Refining a nanobody against a RelE/ParE family toxin

The target is a bacterial type II toxin-antitoxin system RelE/ParE family toxin: MRIFKTKDFDKDASGNGVPDNALVEAARRAEAGLLDAELGKFLIKQRIARTRSGRSRGFRAIAVFRKNDLAVFVHLFGKNEKSSLSPAEEGTFREAAKIIAALPQDKIAALVAAGEWIEVEQ

The starting nanobody, numbered sequentially along its chain: QVQLVETGGGLVQAGGSLRLSCVASGGTSSISAVGWFRQAPGKERDFVAGISFIRGPLYYQDSVKGRFTISRDNAKNTVYLQMNSLKPEDTAVYYCKAVLLTRSRSPNHPSVWGRGTLVTVSS

Predicted structure:
Amino acid sequence: MRIFKTKDFDKDASGNGVPDNALVEAARRAEAGLLDAELGKFLIKQRIARTRSGRSRGFRAIAVFRKNDLAVFVHLFGKNEKSSLSPAEEGTFREAAKIIAALPQDKIAALVAAGEWIEVEQ
Amino acid sequence: QVQLVETGGGLVQAGGSLRLSCVASGGTSSISAVGWFRQAPGKERDFVAGISFIRGPLYYQDSVKGRFTISRDNAKNTVYLQMNSLKPEDTAVYYCKAVLLTRSRSPNHPSVWGRGTLVTVSS
């Protein structure tokens, strides 16, 4: 499975101290079918562990997920933020998930080359 | 059909320990993973710990690492959750979930839930 962050997600994750190995754990757990929530056919919400965490809950994130193939982290909820999407936001992410889940490898490579997606090393 | 029964819940003082059991029956050869989830009143059901039967990786929520241990006894078709150093915030109904093998590319695997077992941790 290949794991990616969008540019915007990477900015938010860096700002909140969310390391790549926490994303790897969350994606591997989703691959095993151990989801926190399913928001659509290719859209999941998943808890992300904090590496510096003391007593706070971990973050939650939205990811596009295609089993045995692809995980793309696209939205990070703040720790004190309500971890739910409005119906309009959810619809937008579901449509984006359909497009992303259908991308061929050469289009994924172009997104990485352009810096729009960042591949997470495992 | 796969069926799951949780046992081992109860009332315990803070700092205490409990061991939960998730006993599977039916077509258990189709199970690819088992996870423990918990739901406190007014909260969403939240992942606690999981074990994959394929390659055997273990998964833990950050808040339970070092306190909880998930394990499997294949001979008894049972997955355990050993809970040590319990805190009042661990109070919840604990559910086990069996994930079934599928060829679907969707993240939503076929799955079965147990009925849950109540854990209450008093201060």

Nothing here was measured; all structures and effects on binding are computed predictions.

What consequence does A33->L + G50->K + S106->F have for predicted binding?

Result: It becomes much weaker, and no reliable pose emerges. Binder A33 (CDR1) and G50 (CDR2) graze target A32 and L34 respectively, while S106 (CDR3) hydrogen-bonds to the target's K41 backbone. Larger side chains may crowd the interface, but none can be blamed individually.

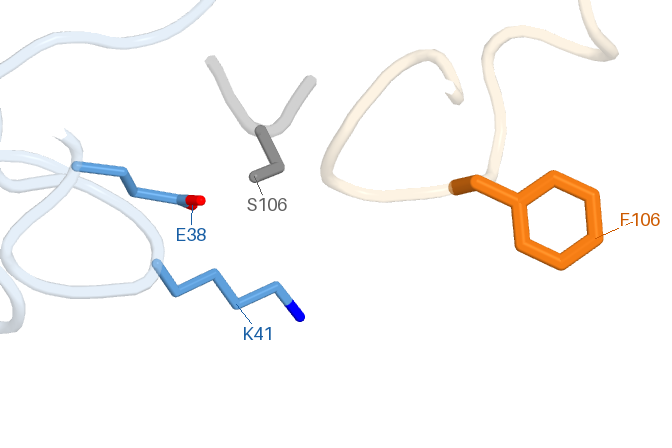
S106->F near target E38 and K41, overlaid on the earlier pose, with the old side chain gray, the new orange and the target blue. Each close-up shows one of several predicted models, with close polar atoms joined by dashes; the description keeps to bonds found in a majority of the models.

Does Y59->R + S104->T raise, lower or preserve predicted binding?

Result: It lowers it sharply, leaving the pose uncertain. Binder Y59 (CDR2) lies against target R28, R29, A32 and L34, whereas S104 (CDR3) only brushes target K67. Trading a ring for a positive charge beside two arginines is the likelier cause, though it is not tested alone.

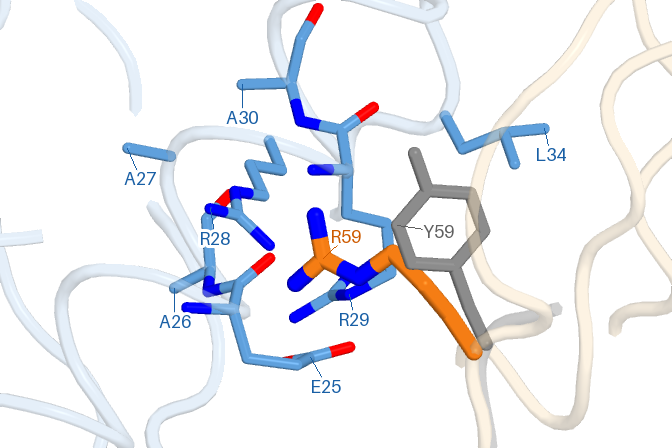
Y59->R overlaid on the earlier pose, near target R28, R29 and L34.

Is Y59->F + N108->R harmful or helpful to the modelled complex?

Result: Neither, so the starting design remains the running best. Binder F59 keeps all the tyrosine's contacts, suggesting that the hydroxyl is dispensable. In CDR3, R108 adds a salt bridge to target E38, but framework E44 loses its bridge to target K45, which may offset the gain.

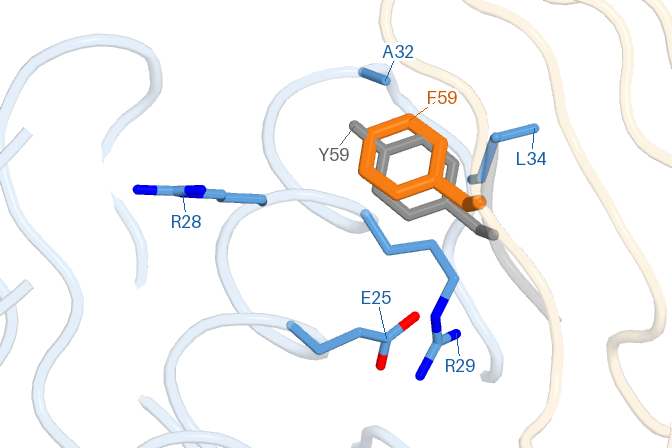
Y59->F beside target R28, R29, A32 and L34.

Does N108->Y give a better, worse or equivalent predicted binder?

Result: A better one, which becomes the running best. The asparagine touches only target E38. The tyrosine also rests against target L35, G40, K41, I44 and F65, and hydrogen-bonds to the backbone of G40, K41 and L43. A large ring with a polar tip appears to suit this mix of nonpolar side chains and available backbone. Binder S104, S106 and P107 also gain backbone hydrogen bonds with target K67, while binder R105 loses its bonds to target K67 and D69.

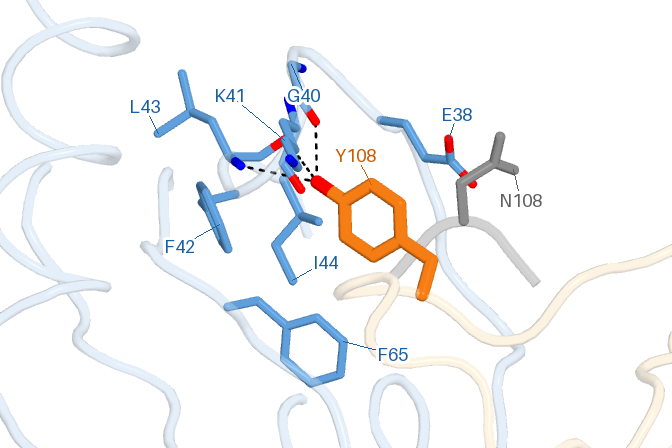
N108->Y among target E38, G40, K41, L43, I44 and F65.

What does Y59->W + R103->S do to predicted binding?

Result: Binding becomes stronger, and both replacements are carried forward. In the running best, binder Y59 covers target R29 and L34; tryptophan extends this to E25, R28 and A32. Binder V99 also gains contact with target L34. Position 103 in CDR3 has no lasting contact either way, so the broader ring is the more plausible contributor, although the two are not separated.

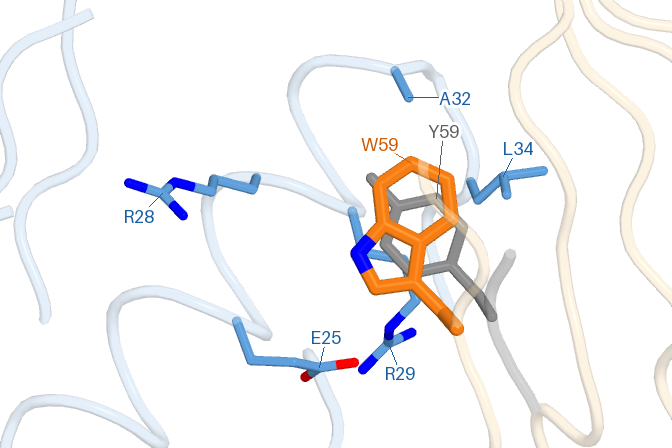
Y59->W against target E25, R28, R29, A32 and L34.

Is predicted binding raised, lowered or preserved by H109->M?

Result: It is greatly lowered. Methionine keeps this CDR3 position against target K67 but cannot make the histidine's hydrogen bond to the target's E31 backbone. Binder S104 and S106 lose their bonds to K67, and V99 leaves target L34, hinting that histidine helps position the loop.

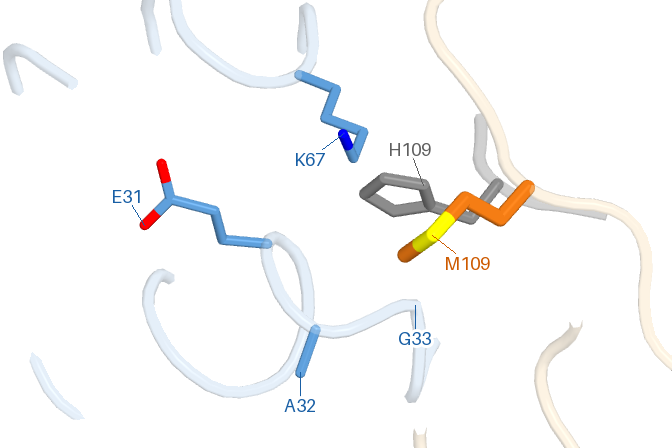
H109->M near target E31, G33 and K67.

Is W59->Y + Y108->N expected to harm or help the complex?

Result: It is very harmful, and no dependable pose is found. Restoring these starting residues removes both the broad ring on the target's E25 to L34 patch and the tyrosine's backbone hydrogen bonds. Yet the starting design has a pose with these same residues, so contacts do not fully explain the loss.

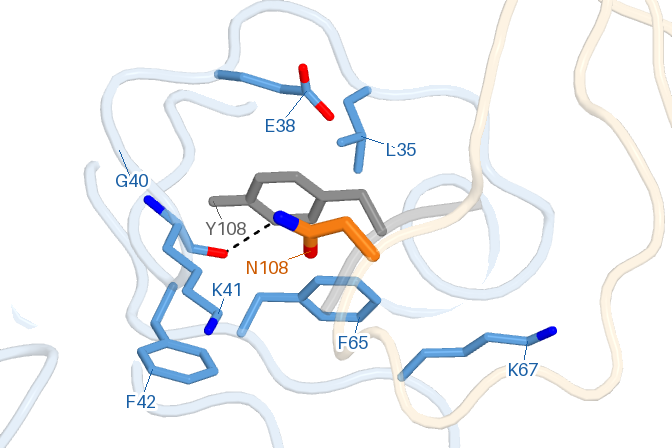
Y108->N near target L35, E38, G40 and F65.

How does Y108->G compare as a predicted binder: better, worse or equivalent?

Result: Worse. Glycine only skims target L35 and E38, giving up the tyrosine's hydrogen bonds and its packing against target I44 and F65. Binder S104 and S106 again release target K67, suggesting that the tyrosine also steadies CDR3.

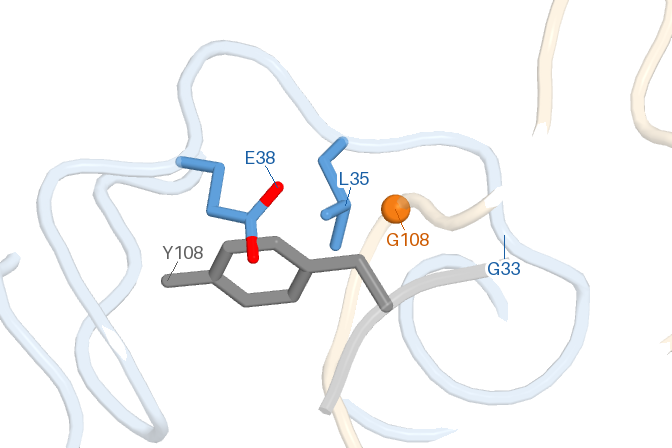
Y108->G near target G33, L35 and E38, with the old binder overlaid on the new pose.

What consequence does R105->D have for modelled binding?

Result: Essentially none, and arginine stays. In the running best this CDR3 residue makes only glancing contact with target K67, as does aspartate. Reversing a charge probably matters little when the side chain is so loosely engaged.

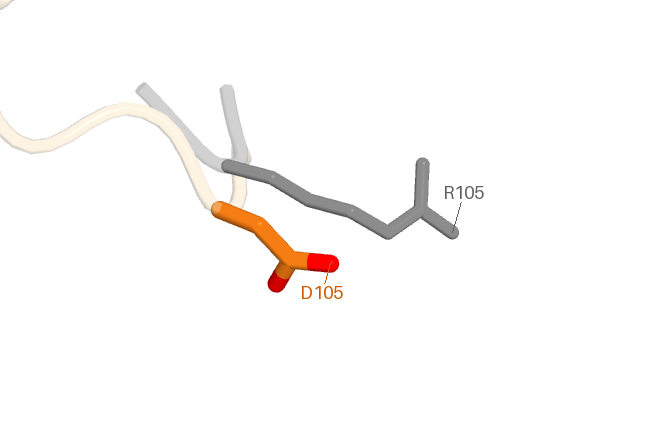
R105->D, with no target residue close enough to be drawn.

Does T102->N + S104->D + S106->T raise, lower or preserve expected binding?

Result: It raises it, giving a new running best. All three CDR3 replacements converge on target K67. N102 touches it, whereas threonine had no stable contact. D104 adds a salt bridge and T106 a further hydrogen bond, each keeping its serine's backbone bond. Acidic and polar groups suit a lysine, and together they seem to outweigh binder R105 approaching the like-charged target R66. Their individual shares are unknown.

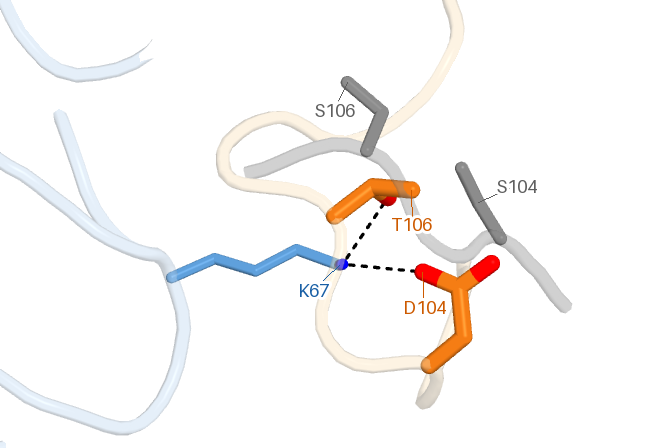
S104->D and S106->T beside target K67.

Is P107->Q + H109->Y predicted to be harmful or helpful?

Result: Harmful. Like the proline, binder Q107 lies against target K41 and F42, and it hydrogen-bonds to the backbone of target K41, F65 and K67. Y109, like the histidine here, simply rests on K67. However, binder D104 loses both its bonds to K67, and framework F47 leaves target L34. Losing proline's rigidity or enlarging position 109 could each disturb the loop.

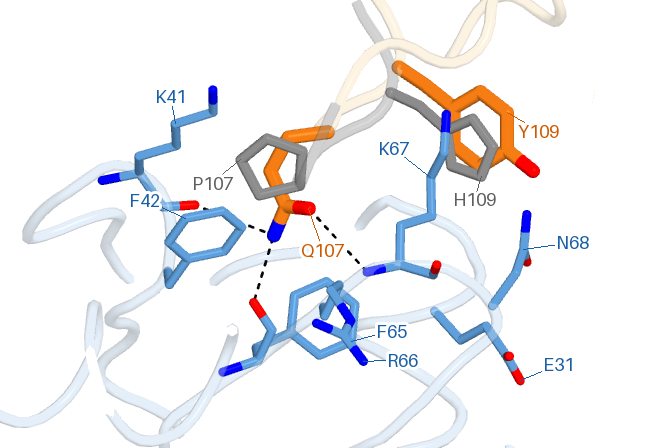
P107->Q and H109->Y near target K41, F42, F65 and K67.

Is the predicted binder better, worse or equivalent with W59->D?

Result: Far worse, with no trustworthy pose. Binder W59 spreads over target E25, R29, A32 and L34. Aspartate might seem a match for the nearby arginines, but this patch apparently needs a broad ring more than an opposite charge.

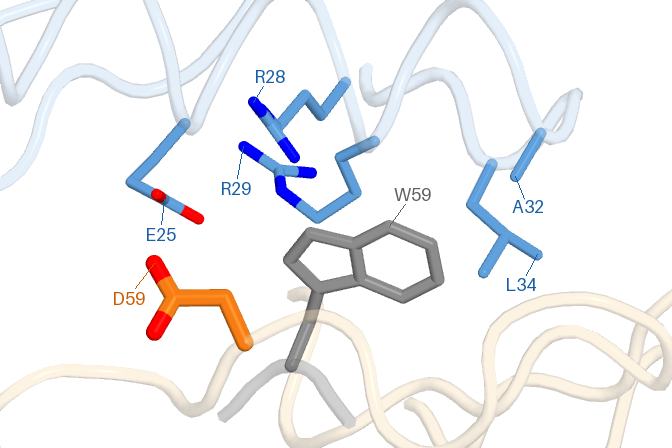
W59->D near target E25, R28, R29, A32 and L34.

What effect does V34->L + N102->Y have on predicted binding?

Result: Binding becomes weaker. Binder position 34 (CDR1) hardly reaches target L34 with either side chain. Y102 only grazes target K67, where the asparagine sat snugly, although binder Y108 gains contact with target G40. A poorer fit at K67 or strain within the nanobody could be responsible.

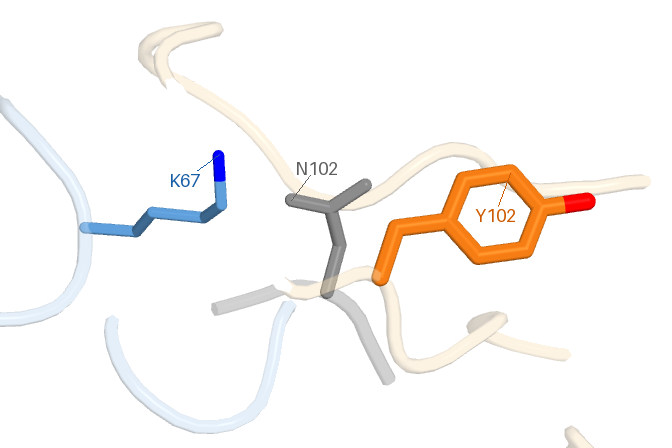
N102->Y beside target K67.

Does modelled binding rise, fall or hold with A33->R?

Result: It falls steeply. Unlike alanine, the arginine presses against target A32 and hydrogen-bonds to its backbone. Binder E44 and D46 also gain contacts, but W59 loses target E25 and framework D62 loses target A49. The long side chain may nudge the nanobody out of position, so new contacts need not mean a better fit.

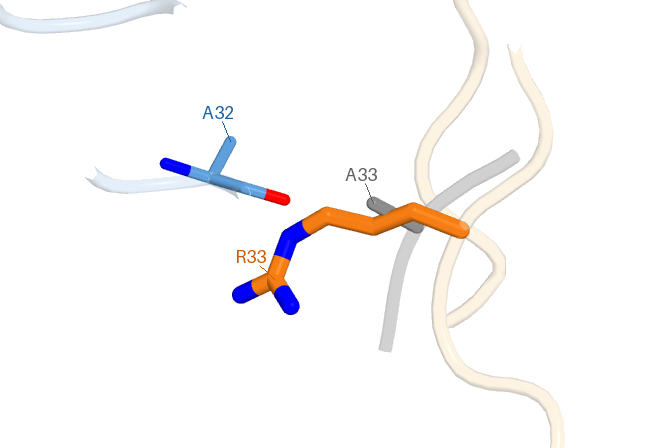
A33->R beside target A32.

Does G35->A harm or help the predicted complex?

Result: It harms it severely, and the pose becomes unreliable. Binder G35 (CDR1) lies just within reach of target L34. Even a methyl group may be too much here, whether against the target or within the nanobody.

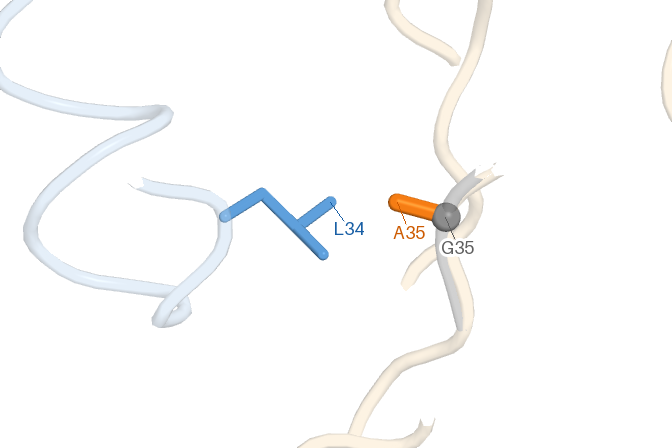
G35->A overlaid on the earlier pose, beside target L34.

Does G35->L + W59->Y + Y108->H make a better, worse or equivalent predicted binder?

Result: A much worse one, docked differently. Binder L35 meets target E89, Y59 lies on target P87 and A88, and H108 hydrogen-bonds to target D8, all in place of their previous contacts. Crowding at 35 and smaller rings at 59 and 108 may all contribute.

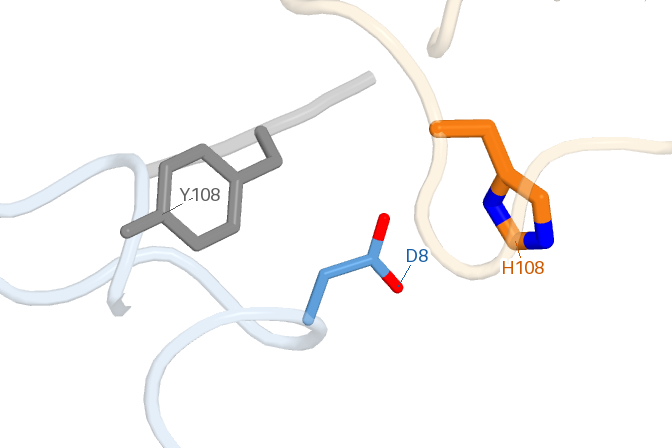
Y108->H near target D8, with the old binder overlaid on the new pose.

The best design overall carries Y59->W + T102->N + R103->S + S104->D + S106->T + N108->Y. It is predicted to bind far better than the start, with moderate confidence in the modelled interface.

Its sequence: QVQLVETGGGLVQAGGSLRLSCVASGGTSSISAVGWFRQAPGKERDFVAGISFIRGPLWYQDSVKGRFTISRDNAKNTVYLQMNSLKPEDTAVYYCKAVLLNSDRTPYHPSVWGRGTLVTVSS

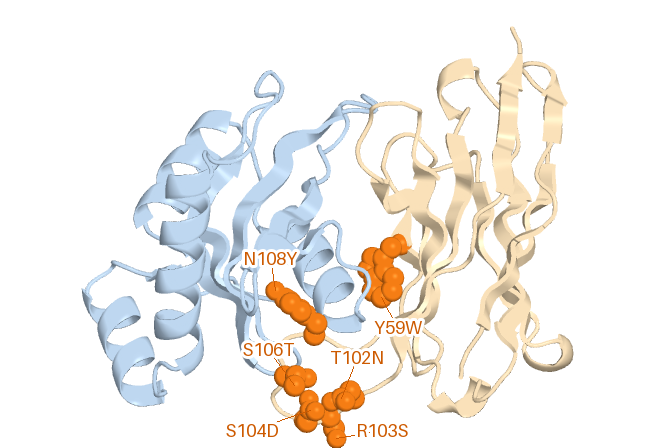
The whole final complex, with the target pale blue, the binder pale orange and the changed side chains as orange spheres.

For this target, the predictions favor two aromatic anchors. Binder position 59 does best with tryptophan across target E25, R29, A32 and L34. Position 108 does best with tyrosine, lying against target L35, I44 and F65 while hydrogen-bonding to the backbone around G40 to L43.

They also favor compact polar or acidic side chains around target K67, supplied by binder N102, D104 and T106, with P107 and H109 retained. Framework residues complete the modelled interface: binder E44 and D46 pair with target K45 and R47, and F47 covers target R29 and L34.

The predictions argue against charge at binder position 59, a smaller residue at 108, methionine at 109, and added bulk at 33 or 35, where alanine and glycine fare best.